# Reading a Nanobody Interface, One Mutation at a Time

The target is a DUF2490 domain-containing protein from Chishuiella.

Target sequence: MKNLKVIIIGILGLVSNHLKAQLSPPGLGKADVVQWSALGIKQDINDKWQSVTYTGWGNKSEHDKYNPLEKNAIWILNQEFYKKINDKWRYSFALSYRRQNEFETNEFGDETKDVKQEFRVYGRINYQINLDKLKITPTFRQELRRFYTSDFKNDGDDWQLRSRFRIQFAYKLDEEERHKITASAESLFSTKYDIEKEDWSEFDYNESRFTLYYSYSPKNIPAQFNIGYMNNLVGNHNPYSVNYFAFDVILTNIF

Starting nanobody, numbered sequentially along the chain: QVQLQESGGGLVQAGGSLRLSCAASGNIYINDTMGWYRQAPGKEREFVASITNPGRTFYADSVKGRFTISRDNAKNTVYLQMNSLKPEDTAVYYCAVKRNGYNAWFIDYDYWGQGTQVTVSS

Here is the predicted structure of the unmutated complex.
Amino acid sequence: MKNLKVIIIGILGLVSNHLKAQLSPPGLGKADVVQWSALGIKQDINDKWQSVTYTGWGNKSEHDKYNPLEKNAIWILNQEFYKKINDKWRYSFALSYRRQNEFETNEFGDETKDVKQEFRVYGRINYQINLDKLKITPTFRQELRRFYTSDFKNDGDDWQLRSRFRIQFAYKLDEEERHKITASAESLFSTKYDIEKEDWSEFDYNESRFTLYYSYSPKNIPAQFNIGYMNNLVGNHNPYSVNYFAFDVILTNIF
Amino acid sequence: QVQLQESGGGLVQAGGSLRLSCAASGNIYINDTMGWYRQAPGKEREFVASITNPGRTFYADSVKGRFTISRDNAKNTVYLQMNSLKPEDTAVYYCAVKRNGYNAWFIDYDYWGQGTQVTVSS
């Protein structure tokens, strides 16, 4: 009966275990409710290197509605390479592409759609603390983001450097390691290049992200299934929250 | 919970062969990676070979062409066929299993055997 432990929903006190950010929901800015889905492949390259490739897509509700499947909001393709330094330290490098639909409503109620594209390079370094059934992973992530219009042009205000600090808690619910709960908290800080000033803005807090995930790893299928929730607290002076519901699947060493 | 028992070690002259076996008991998952490491006296444990499901293999450069890893999923057993042994191969050989779950990106081999001695004489 150890595999039937109850999963507590609605806990804001985020305890236990980490979620790897490569499949976490992206930030979409102002929205009411977001649905996120992703599919990833983890593949050992050798004894020290792993490749992770994923694609993901997000949908969001209309204003004042709660059907998160109404509008396609974003598509992501991501490639990350991890290297183990030793038993505790790991780092990664990644390339990412996002295609995001931005919706605006004019004063007459007409809705328009615009497309924003982004290329991103980033690196991570993390440290693992192993405590029996609990793993704690602080992570630093540094990213450089470049934005484009739908026709791959830019207007000069299209660079961002972003730093991300995350702590994750992962707790295995059973001795067979088929069931896990993961919680995280993350803070994001950035600076943007301002073409008119020919200088970078102040390095400022942007948002926080809080996640809670349940993970299931079947014994006879090389897959892990994850369902989760993210609260994205956006902004400093007039903050707002966005609720994300996530489902992802990770296939491991299928080649 | 996984337990690993190595066998097949021993003393052999240079140029000889040995076959190591590692029987795994407990919960072995289809996407677990099984492997062999070795540790010579006064040295750090080093990678020798590993095998994934569906059977992709990796080898340390020092053993490529001489060692062959294989697994029998029905018996939950991994084998290391060691040919053309050199005195430098003298070490305690450890079997290991890596659990490829949600957190597998950062998890080393989770389970280790007690080791079996391989000694290669000149």
């Amino acid at each position: 009966m150890k595999n039937l432990k109850v999963i507590i929903i609605g806990i804001l006190g985020l305890v236990s275990n980490h979620l790897k950010a490569q499949l976490s929901p992206p930030g979409l800015g102002k929205a009411d409710v977001v649905q996120w889905s992703a599919l990833g492949i983890k593949q050992d390259i050798n004894d020290k290197w792993q490749s992770v490739t994923y694609t993901g897509w997000g949908n969001k509700s209309e204003h004042d509605k709660y059907n998160p499947l109404e509008k396609n909001a974003i598509w992501i393709l991501n490639q990350e390479f991890y290297k183990k330094i030793n038993d505790k330290w790991r780092y990664s490098f990644a390339l990412s592409y996002r295609r995001q639909n931005e919706f605006e409503t004019n004063e007459f109620g007409d809705e328009t759609k615009d497309v924003k594209q982004e290329f991103r390079v980033y690196g991570r370094i993390n440290y693992q603390i192993n405590l029996d059934k609990l793993k704690i992973t602080p992570t630093f992530r540094q990213e450089l983001r470049r934005f484009y219009t739908s026709d791959f042009k830019n207007d000069g205000d299209d660079w961002q450097l972003r730093s991300r600090f995350r702590i994750q808690f992962a707790y295995k619910l059973d001795e067979e390691e088929r069931h896990k709960i993961t919680a995280s908290a993350e803070s994001l800080f950035s600076t943007k290049y301002d073409i008119e000033k020919e200088d970078w803005s102040e390095f400022d807090y942007n948002e926080s992200r809080f996640t809670l995930y349940y993970s299931y790893s079947p014994k006879n299928i090389p897959a892990q299934f994850n369902i989760g929730y993210m609260n994205n607290l956006v902004g400093n002076h007039n903050p707002y929250s966005v609720n994300y519901f996530a489902f992802d699947v990770i296939l491991t060493n299928i080649f | 919970q996984v337990q690993l028992q190595e066998s097949g070690g021993g003393l052999v002259q240079a140029g000889g062969s040995l076959r190591l076996s590692c029987a795994a008991s407990g919960n072995i998952y289809i996407n677990d990676t099984m492997g062999w490491y070795r540790q010579a006296p006064g040295k750090e444990r080093e990678f020798v070979a590993s095998i994934t499901n569906p059977g992709r293999t990796f080898y340390a450069d020092s053993v490529k062409g001489r060692f062959t890893i294989s697994r029998d999923n029905a018996k939950n057993t991994v084998y290391l066929q060691m040919n053309s042994l050199k005195p430098e191969d003298t070490a305690v050989y450890y079997c290991a299993v890596k659990r490829n779950g949600y957190n597998a990106w950062f998890i080393d081999y989770d389970y280790w055997g007690q080791g079996t001695q391989v000694t290669v004489s000149s």

Everything below is computed, structures and outcomes alike: a structure prediction model's interface score, not a laboratory assay, decides how each mutant is judged.

## 1. Ile28Asp

Binder residue Ile28 sits in CDR1, with only a slight contact to the target's Lys219. What happens when this greasy side chain becomes a short acid?

The mutant underperforms the starting design by a wide margin in silico, so Ile28 stays. The model no longer settles on a confident placement for position 28. The contacts don't explain so large a drop, since an acid near a lysine might have been expected to help.

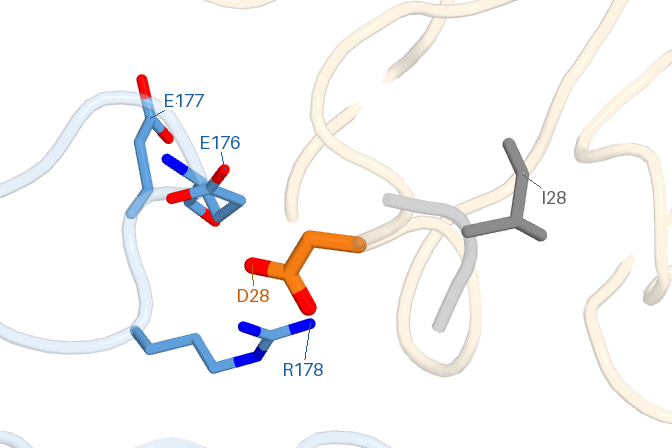
Close-up of Ile28Asp, with the old side chain in gray, the new one in orange and target residues Glu176, Glu177 and Arg178 in blue. Here and below, any dashes link polar atoms that lie close in one sampled model; some don't hold up in repeat predictions, and the text doesn't count them.

## 2. Ala104Asp

Ala104, in the binder's CDR3, lies near the target's Lys20, Lys42 and Gln50 but makes little of them. What does an acid do here?

It outperforms the starting design in silico, and Asp104 is carried forward. The small alanine had only glancing contacts, whereas the aspartate forms a salt bridge with the target's Arg166. The likely reason is charge: a negative side chain suits a patch of the target rich in lysine and arginine.

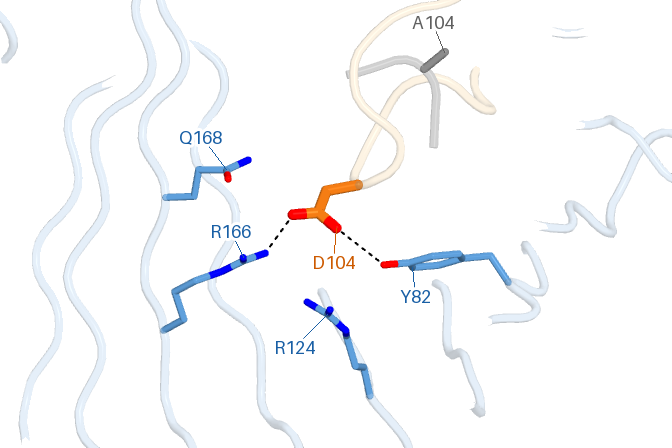
Close-up of Ala104Asp, the old binder laid onto the new pose, with target residues Tyr82, Arg124, Arg166 and Gln168.

## 3. Asn31Ser + Asp110Tyr

Two mutations now arrive together. In CDR1, Asn31 rests against the target's Pro222; in CDR3, Asp110 has no steady partner. Would a smaller polar residue at 31 and a large aromatic one at 110 serve better?

In silico, the double mutant outperforms the working design, and both mutations are kept. Ser31 now lies against Thr252, and its backbone hydrogen-bonds to Asn253. Tyr110 gains contact with Lys84. Elsewhere, binder residue Thr52 picks up a hydrogen bond to the backbone of Phe255. Both sites gain contacts, which may be why the pair does well, but nothing here separates their contributions.

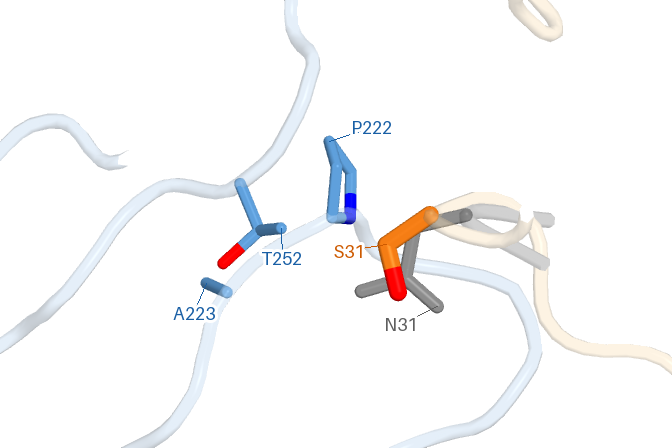
Close-up of Asn31Ser, with target residues Pro222, Ala223 and Thr252.

## 4. Ile28Glu + Ile107Asp

Position 28 returns, this time with a longer acid. Alongside it, CDR3 residue Ile107, which nestles against the target's Gln128 and Lys135, becomes aspartate. Can acids replace both isoleucines?

The double mutant underperforms in silico, and the working design keeps both isoleucines. Glu28 does no more than Ile28 did, just grazing Lys219. Asp107 loses the contacts with Gln128 and Lys135, and although it comes near Lys42 and Arg90, it forms no salt bridge with either. Lost hydrophobic bulk at 107 is a plausible cause, though the two mutations can't be told apart.

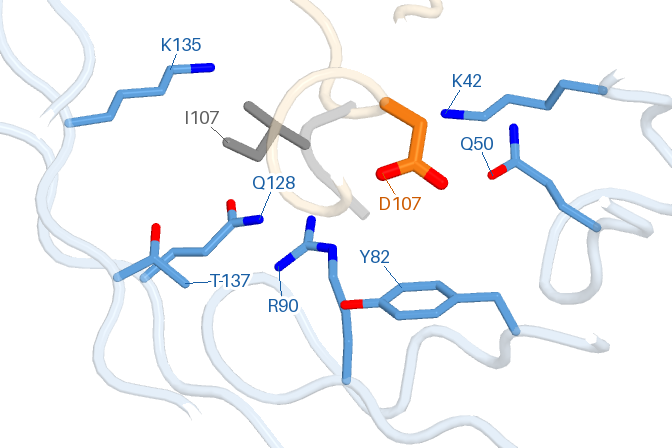
Close-up of Ile107Asp, with target residues Lys42, Gln50, Tyr82, Arg90, Gln128, Lys135 and Thr137.

## 5. Tyr29Val + Asp104Thr

Tyr29, in CDR1, reaches the target loop running from Glu176 to Arg178 and also touches Ser217, Pro218 and Lys219. Asp104 is the acid gained earlier. What if both become smaller, uncharged residues?

This mutant falls far behind, underperforming the working design by a wide margin in silico; Tyr29 and Asp104 remain. Val29 loses every hydrogen bond to the loop's backbone and keeps only faint contact with Pro218 and Lys219. Thr104 gains a backbone hydrogen bond to Arg166 but gives up the negative charge. Valine has neither the tyrosine's hydroxyl nor its ring, a likely part of the loss, but the share belonging to each mutation is unknown.

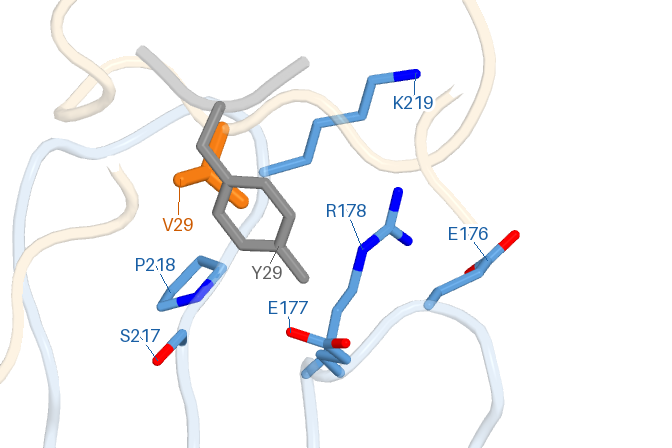
Close-up of Tyr29Val, with target residues Glu176, Glu177, Arg178, Ser217, Pro218 and Lys219.

## 6. Asn53Phe + Phe106Tyr

Asn53, in CDR2, has no steady target contact. Phe106, in CDR3, lies against the target's Tyr82 and Arg90. Does it pay to add one aromatic ring and give the other a hydroxyl?

Yes: the pair outperforms the working design in silico, and both mutations go forward. Phe53 still finds no steady contact in this model. Tyr106 trades Tyr82 and Arg90 for Lys135, while its backbone keeps a hydrogen bond to Arg90. Nearby, Tyr109 gains a hydrogen bond to Glu177, and Tyr110 lets go of Lys84. These mixed changes give no clear reason for the gain.

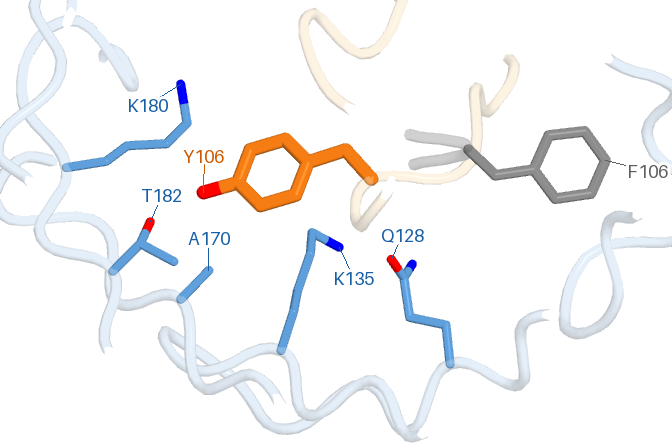
Close-up of Phe106Tyr, the old binder laid onto the new pose, with target residues Gln128, Lys135, Ala170, Lys180 and Thr182.

## 7. Gly101Arg

Gly101 is a CDR3 residue whose backbone hydrogen-bonds to the target's Lys42. With the acidic Glu177 within reach, what would a long, positive side chain bring?

The arginine mutant underperforms in silico, so glycine stays. Arg101 does form a salt bridge with Glu177 and preserves the backbone bond to Lys42. However, it also sits close to Lys180, a like charge, and neighboring contacts disappear: Asn100 with Thr252, Tyr102 with Gln224, Ile107 with Gln128. Probably the new salt bridge doesn't repay the disturbance around it.

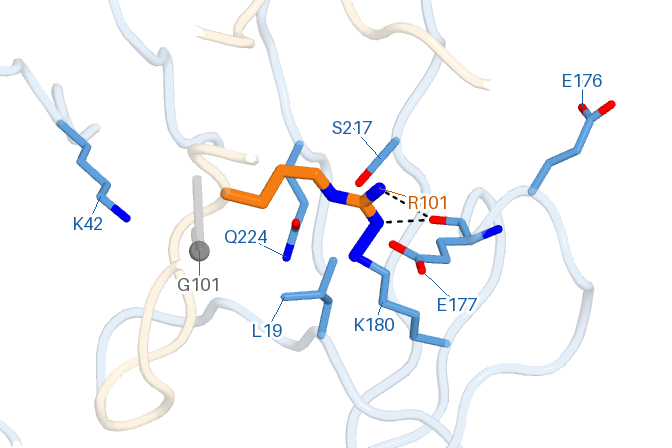
Close-up of Gly101Arg, with target residues Leu19, Lys42, Glu176, Glu177, Lys180, Ser217 and Gln224.

## 8. Tyr106Glu

Position 106 now holds a tyrosine beside the target's Lys135, with its backbone bonded to Arg90. How does an acid fare in its place?

Glu106 outperforms Tyr106 in silico and joins the working design. The backbone bond and the contact with Lys135 both survive, and the new side chain adds salt bridges with Lys135 and Lys180. Opposite charges meeting at this spot are the likely reason, even though Thr52 loses its bond to Phe255 in the same model.

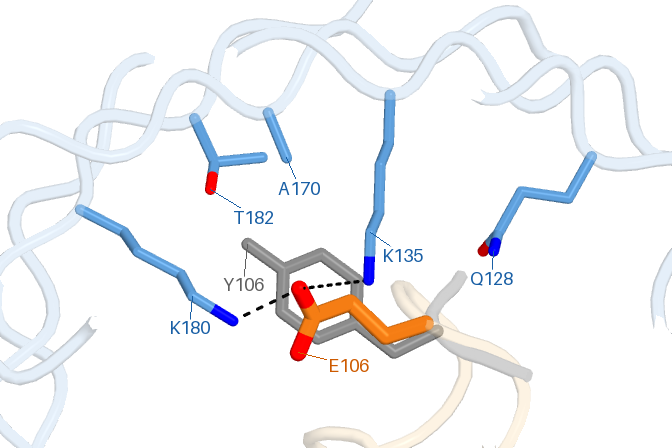
Close-up of Tyr106Glu, with target residues Gln128, Lys135, Ala170, Lys180 and Thr182.

## 9. Ile30Ala

In CDR1, Ile30 fits against the target loop from Lys219 to Pro222, and its backbone pairs with Lys219. How much does the side chain matter if the backbone bond can remain?

Enough that the alanine mutant underperforms in silico; Ile30 is retained. The backbone bond does persist, as does contact with Asn220, Ile221 and Pro222, but the side chain's contact with Lys219 goes. Asn27 also loses its hydrogen bond to Lys219. Alanine's smaller size probably leaves this loop less well covered.

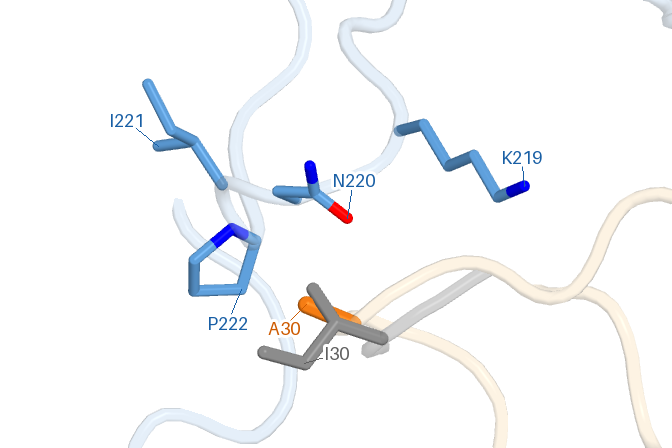
Close-up of Ile30Ala, with target residues Lys219, Asn220, Ile221 and Pro222.

## 10. Arg56His + Tyr102Gln

Arg56, in CDR2, leans on the target's Phe255. Tyr102, in CDR3, lies against Gln224. What follows from a smaller ring at 56 and a polar, non-aromatic chain at 102?

The double mutant outperforms the working design in silico, and both mutations are adopted. His56 has only a faint contact with Phe255. Gln102 stays against Gln224 and adds a hydrogen bond to Ser215, a polar match that may contribute. Thr52 also regains its bond to the backbone of Phe255, while Tyr29 loses one to Glu177. Which mutation matters more is unresolved.

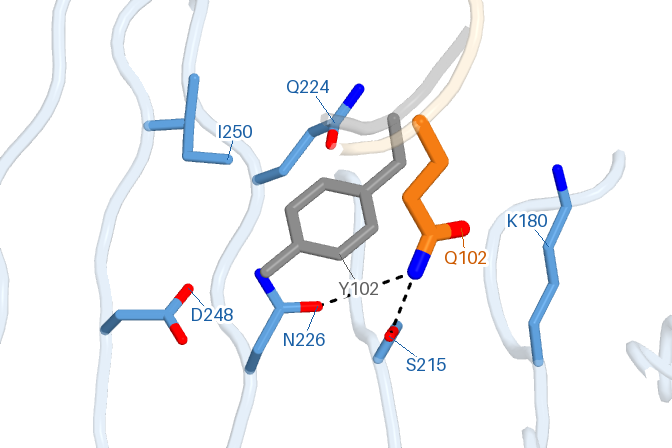
Close-up of Tyr102Gln, with target residues Lys180, Ser215, Gln224, Asn226, Asp248 and Ile250.

## 11. Thr52Val + Asp104Glu

Thr52, in CDR2, touches the target's Asn253 and hydrogen-bonds to the backbone of Phe255. Asp104 now bridges both Arg124 and Arg166. Can valine stand in for threonine, and a longer acid for the shorter one?

Not in this combination: the mutant underperforms in silico, and neither mutation is kept. Val52 still touches Asn253 but can't make the hydrogen bond. Glu104 holds its salt bridge with Arg124 and loses the one with Arg166. Both losses are plausible causes, and the model doesn't divide the blame.

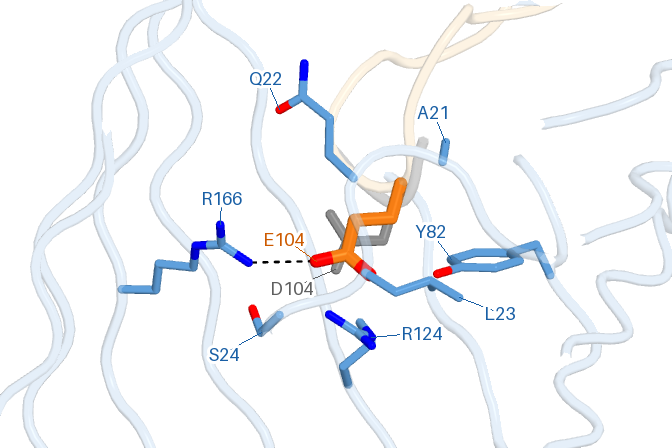
Close-up of Asp104Glu, with target residues Ala21, Gln22, Leu23, Ser24, Tyr82, Arg124 and Arg166.

## 12. Pro54Asp + Ile107Thr

Pro54, in CDR2, covers the target's Ile254 and Phe255. Ile107 now touches Lys84, Lys88, Trp89, Arg90 and Gln128. What if each gives way to something more polar?

The result underperforms by a wide margin in silico, leaving Pro54 and Ile107 in place. Asp54 loses Phe255 and only brushes Ile254 and Met1. Thr107 adds a side-chain hydrogen bond to Gln128 yet gives up Lys84, Lys88 and Trp89. Polar groups probably suit these greasy contacts poorly, but the mutations remain entangled.

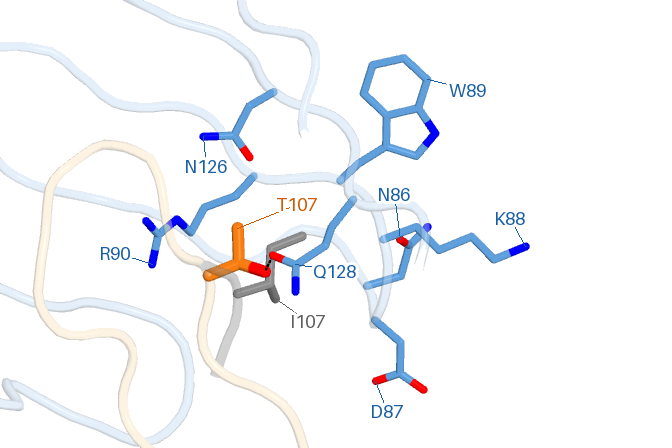
Close-up of Ile107Thr, with target residues Asn86, Asp87, Lys88, Trp89, Arg90, Asn126 and Gln128.

## 13. Tyr109Phe

Tyr109, in CDR3, hydrogen-bonds to the target's Glu177. What is that bond worth once the hydroxyl is removed?

Very little, it seems: the mutant performs on a par with the working design in silico, which therefore keeps its tyrosine. Phe109 loses the bond and has only weak contact with Lys84 and Lys135. The hydrogen bond may simply add little to the predicted interface.

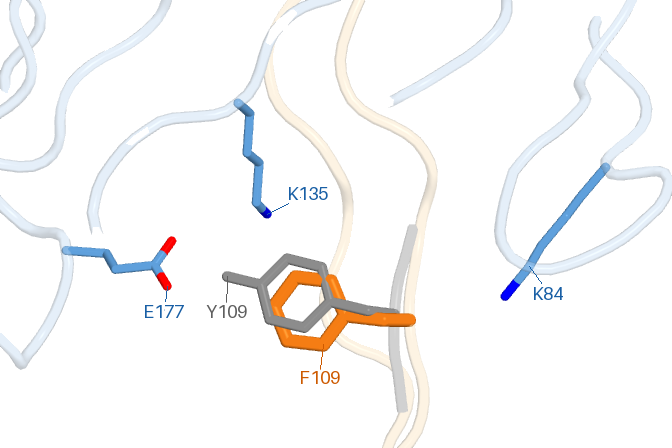
Close-up of Tyr109Phe, with target residues Lys84, Lys135 and Glu177.

## 14. Ile30Tyr + Ile107Gln

Two familiar isoleucines change together, one to a bulky aromatic and the other to a flexible polar residue. Will extra size at 30 and hydrogen bonding at 107 make up for them?

They don't, as the mutant underperforms in silico and both isoleucines stay. Tyr30 keeps its backbone bond to Lys219 but loses contact with Ile221. Gln107 gains a hydrogen bond to the backbone of Lys88 while losing Lys84, Trp89 and Arg90. Poorer hydrophobic contact at both sites is a reasonable guess at the cause.

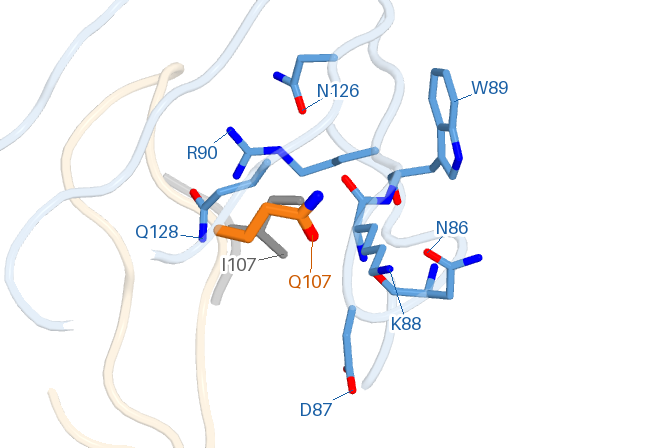
Close-up of Ile107Gln, with target residues Asn86, Asp87, Lys88, Trp89, Arg90, Asn126 and Gln128.

## 15. Lys98Glu + Ile107Leu

Lys98, in CDR3, forms a salt bridge with the target's Asp44. What happens if its charge is reversed while Ile107 becomes leucine, a side chain of similar size and greasiness?

The double mutant underperforms by a wide margin in silico, so the working design is unchanged. Glu98 finds a new salt bridge with Lys84 but now faces Asp44 with a like charge. Leu107 keeps most of isoleucine's contacts, missing only Lys84. Repulsion at Asp44 is the more obvious suspect, though leucine was never tried alone.

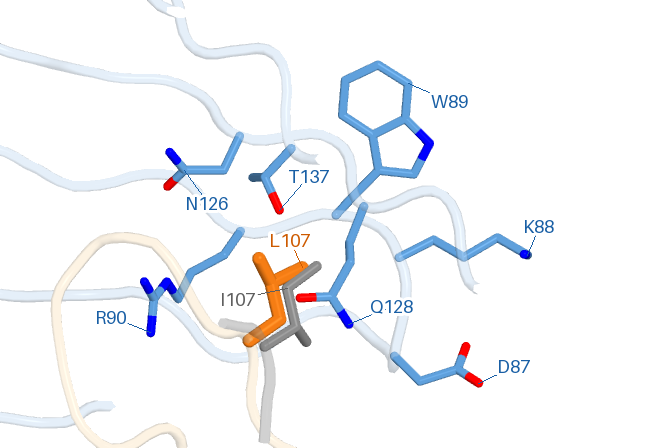
Close-up of Ile107Leu, with target residues Asp87, Lys88, Trp89, Arg90, Asn126, Gln128 and Thr137.

## The design that emerges

The overall best is the working design after Arg56His + Tyr102Gln. It carries Asn31Ser, Asn53Phe, Arg56His, Tyr102Gln, Ala104Asp, Phe106Glu and Asp110Tyr, and it outperforms the starting design by a wide margin in silico.

Final sequence: QVQLQESGGGLVQAGGSLRLSCAASGNIYISDTMGWYRQAPGKEREFVASITFPGHTFYADSVKGRFTISRDNAKNTVYLQMNSLKPEDTAVYYCAVKRNGQNDWEIDYYYWGQGTQVTVSS

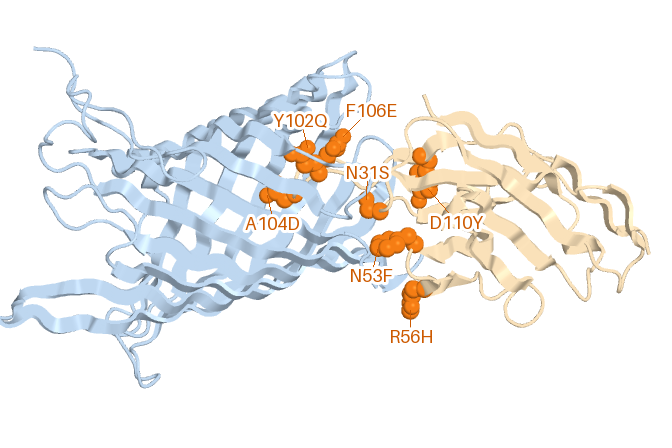
The whole final complex, with the target in pale blue, the binder in pale orange and the side chains that differ from the start as orange spheres.

## What this target wants from a binder

The predictions favor acids in CDR3 where the target is basic. Aspartate at 104 faces Arg124 and Arg166, and glutamate at 106 faces Lys135 and Lys180; each improved the design when introduced alone. Threonine or glutamate at 104 did worse, but only alongside other mutations. Charge must match its surroundings: Lys98 suits Asp44, and the mutant that reversed it fared badly, again in company.

Position 107 seems to want isoleucine. Aspartate, threonine, glutamine and leucine all appeared in weaker mutants, though never alone. In CDR1, isoleucine at 30 suits the Lys219 to Pro222 loop: alanine alone is worse, and tyrosine did no better in a pair. Ile28 is best not made acidic, for reasons the contacts leave open. Tyr29, Thr52 and Pro54 also look worth keeping, with less certainty because their replacements were always paired.

Finally, avoid judging a mutation by one new bond. Arginine at 101 gained a salt bridge and still did worse, while Tyr109 could lose its hydrogen bond at no predicted cost.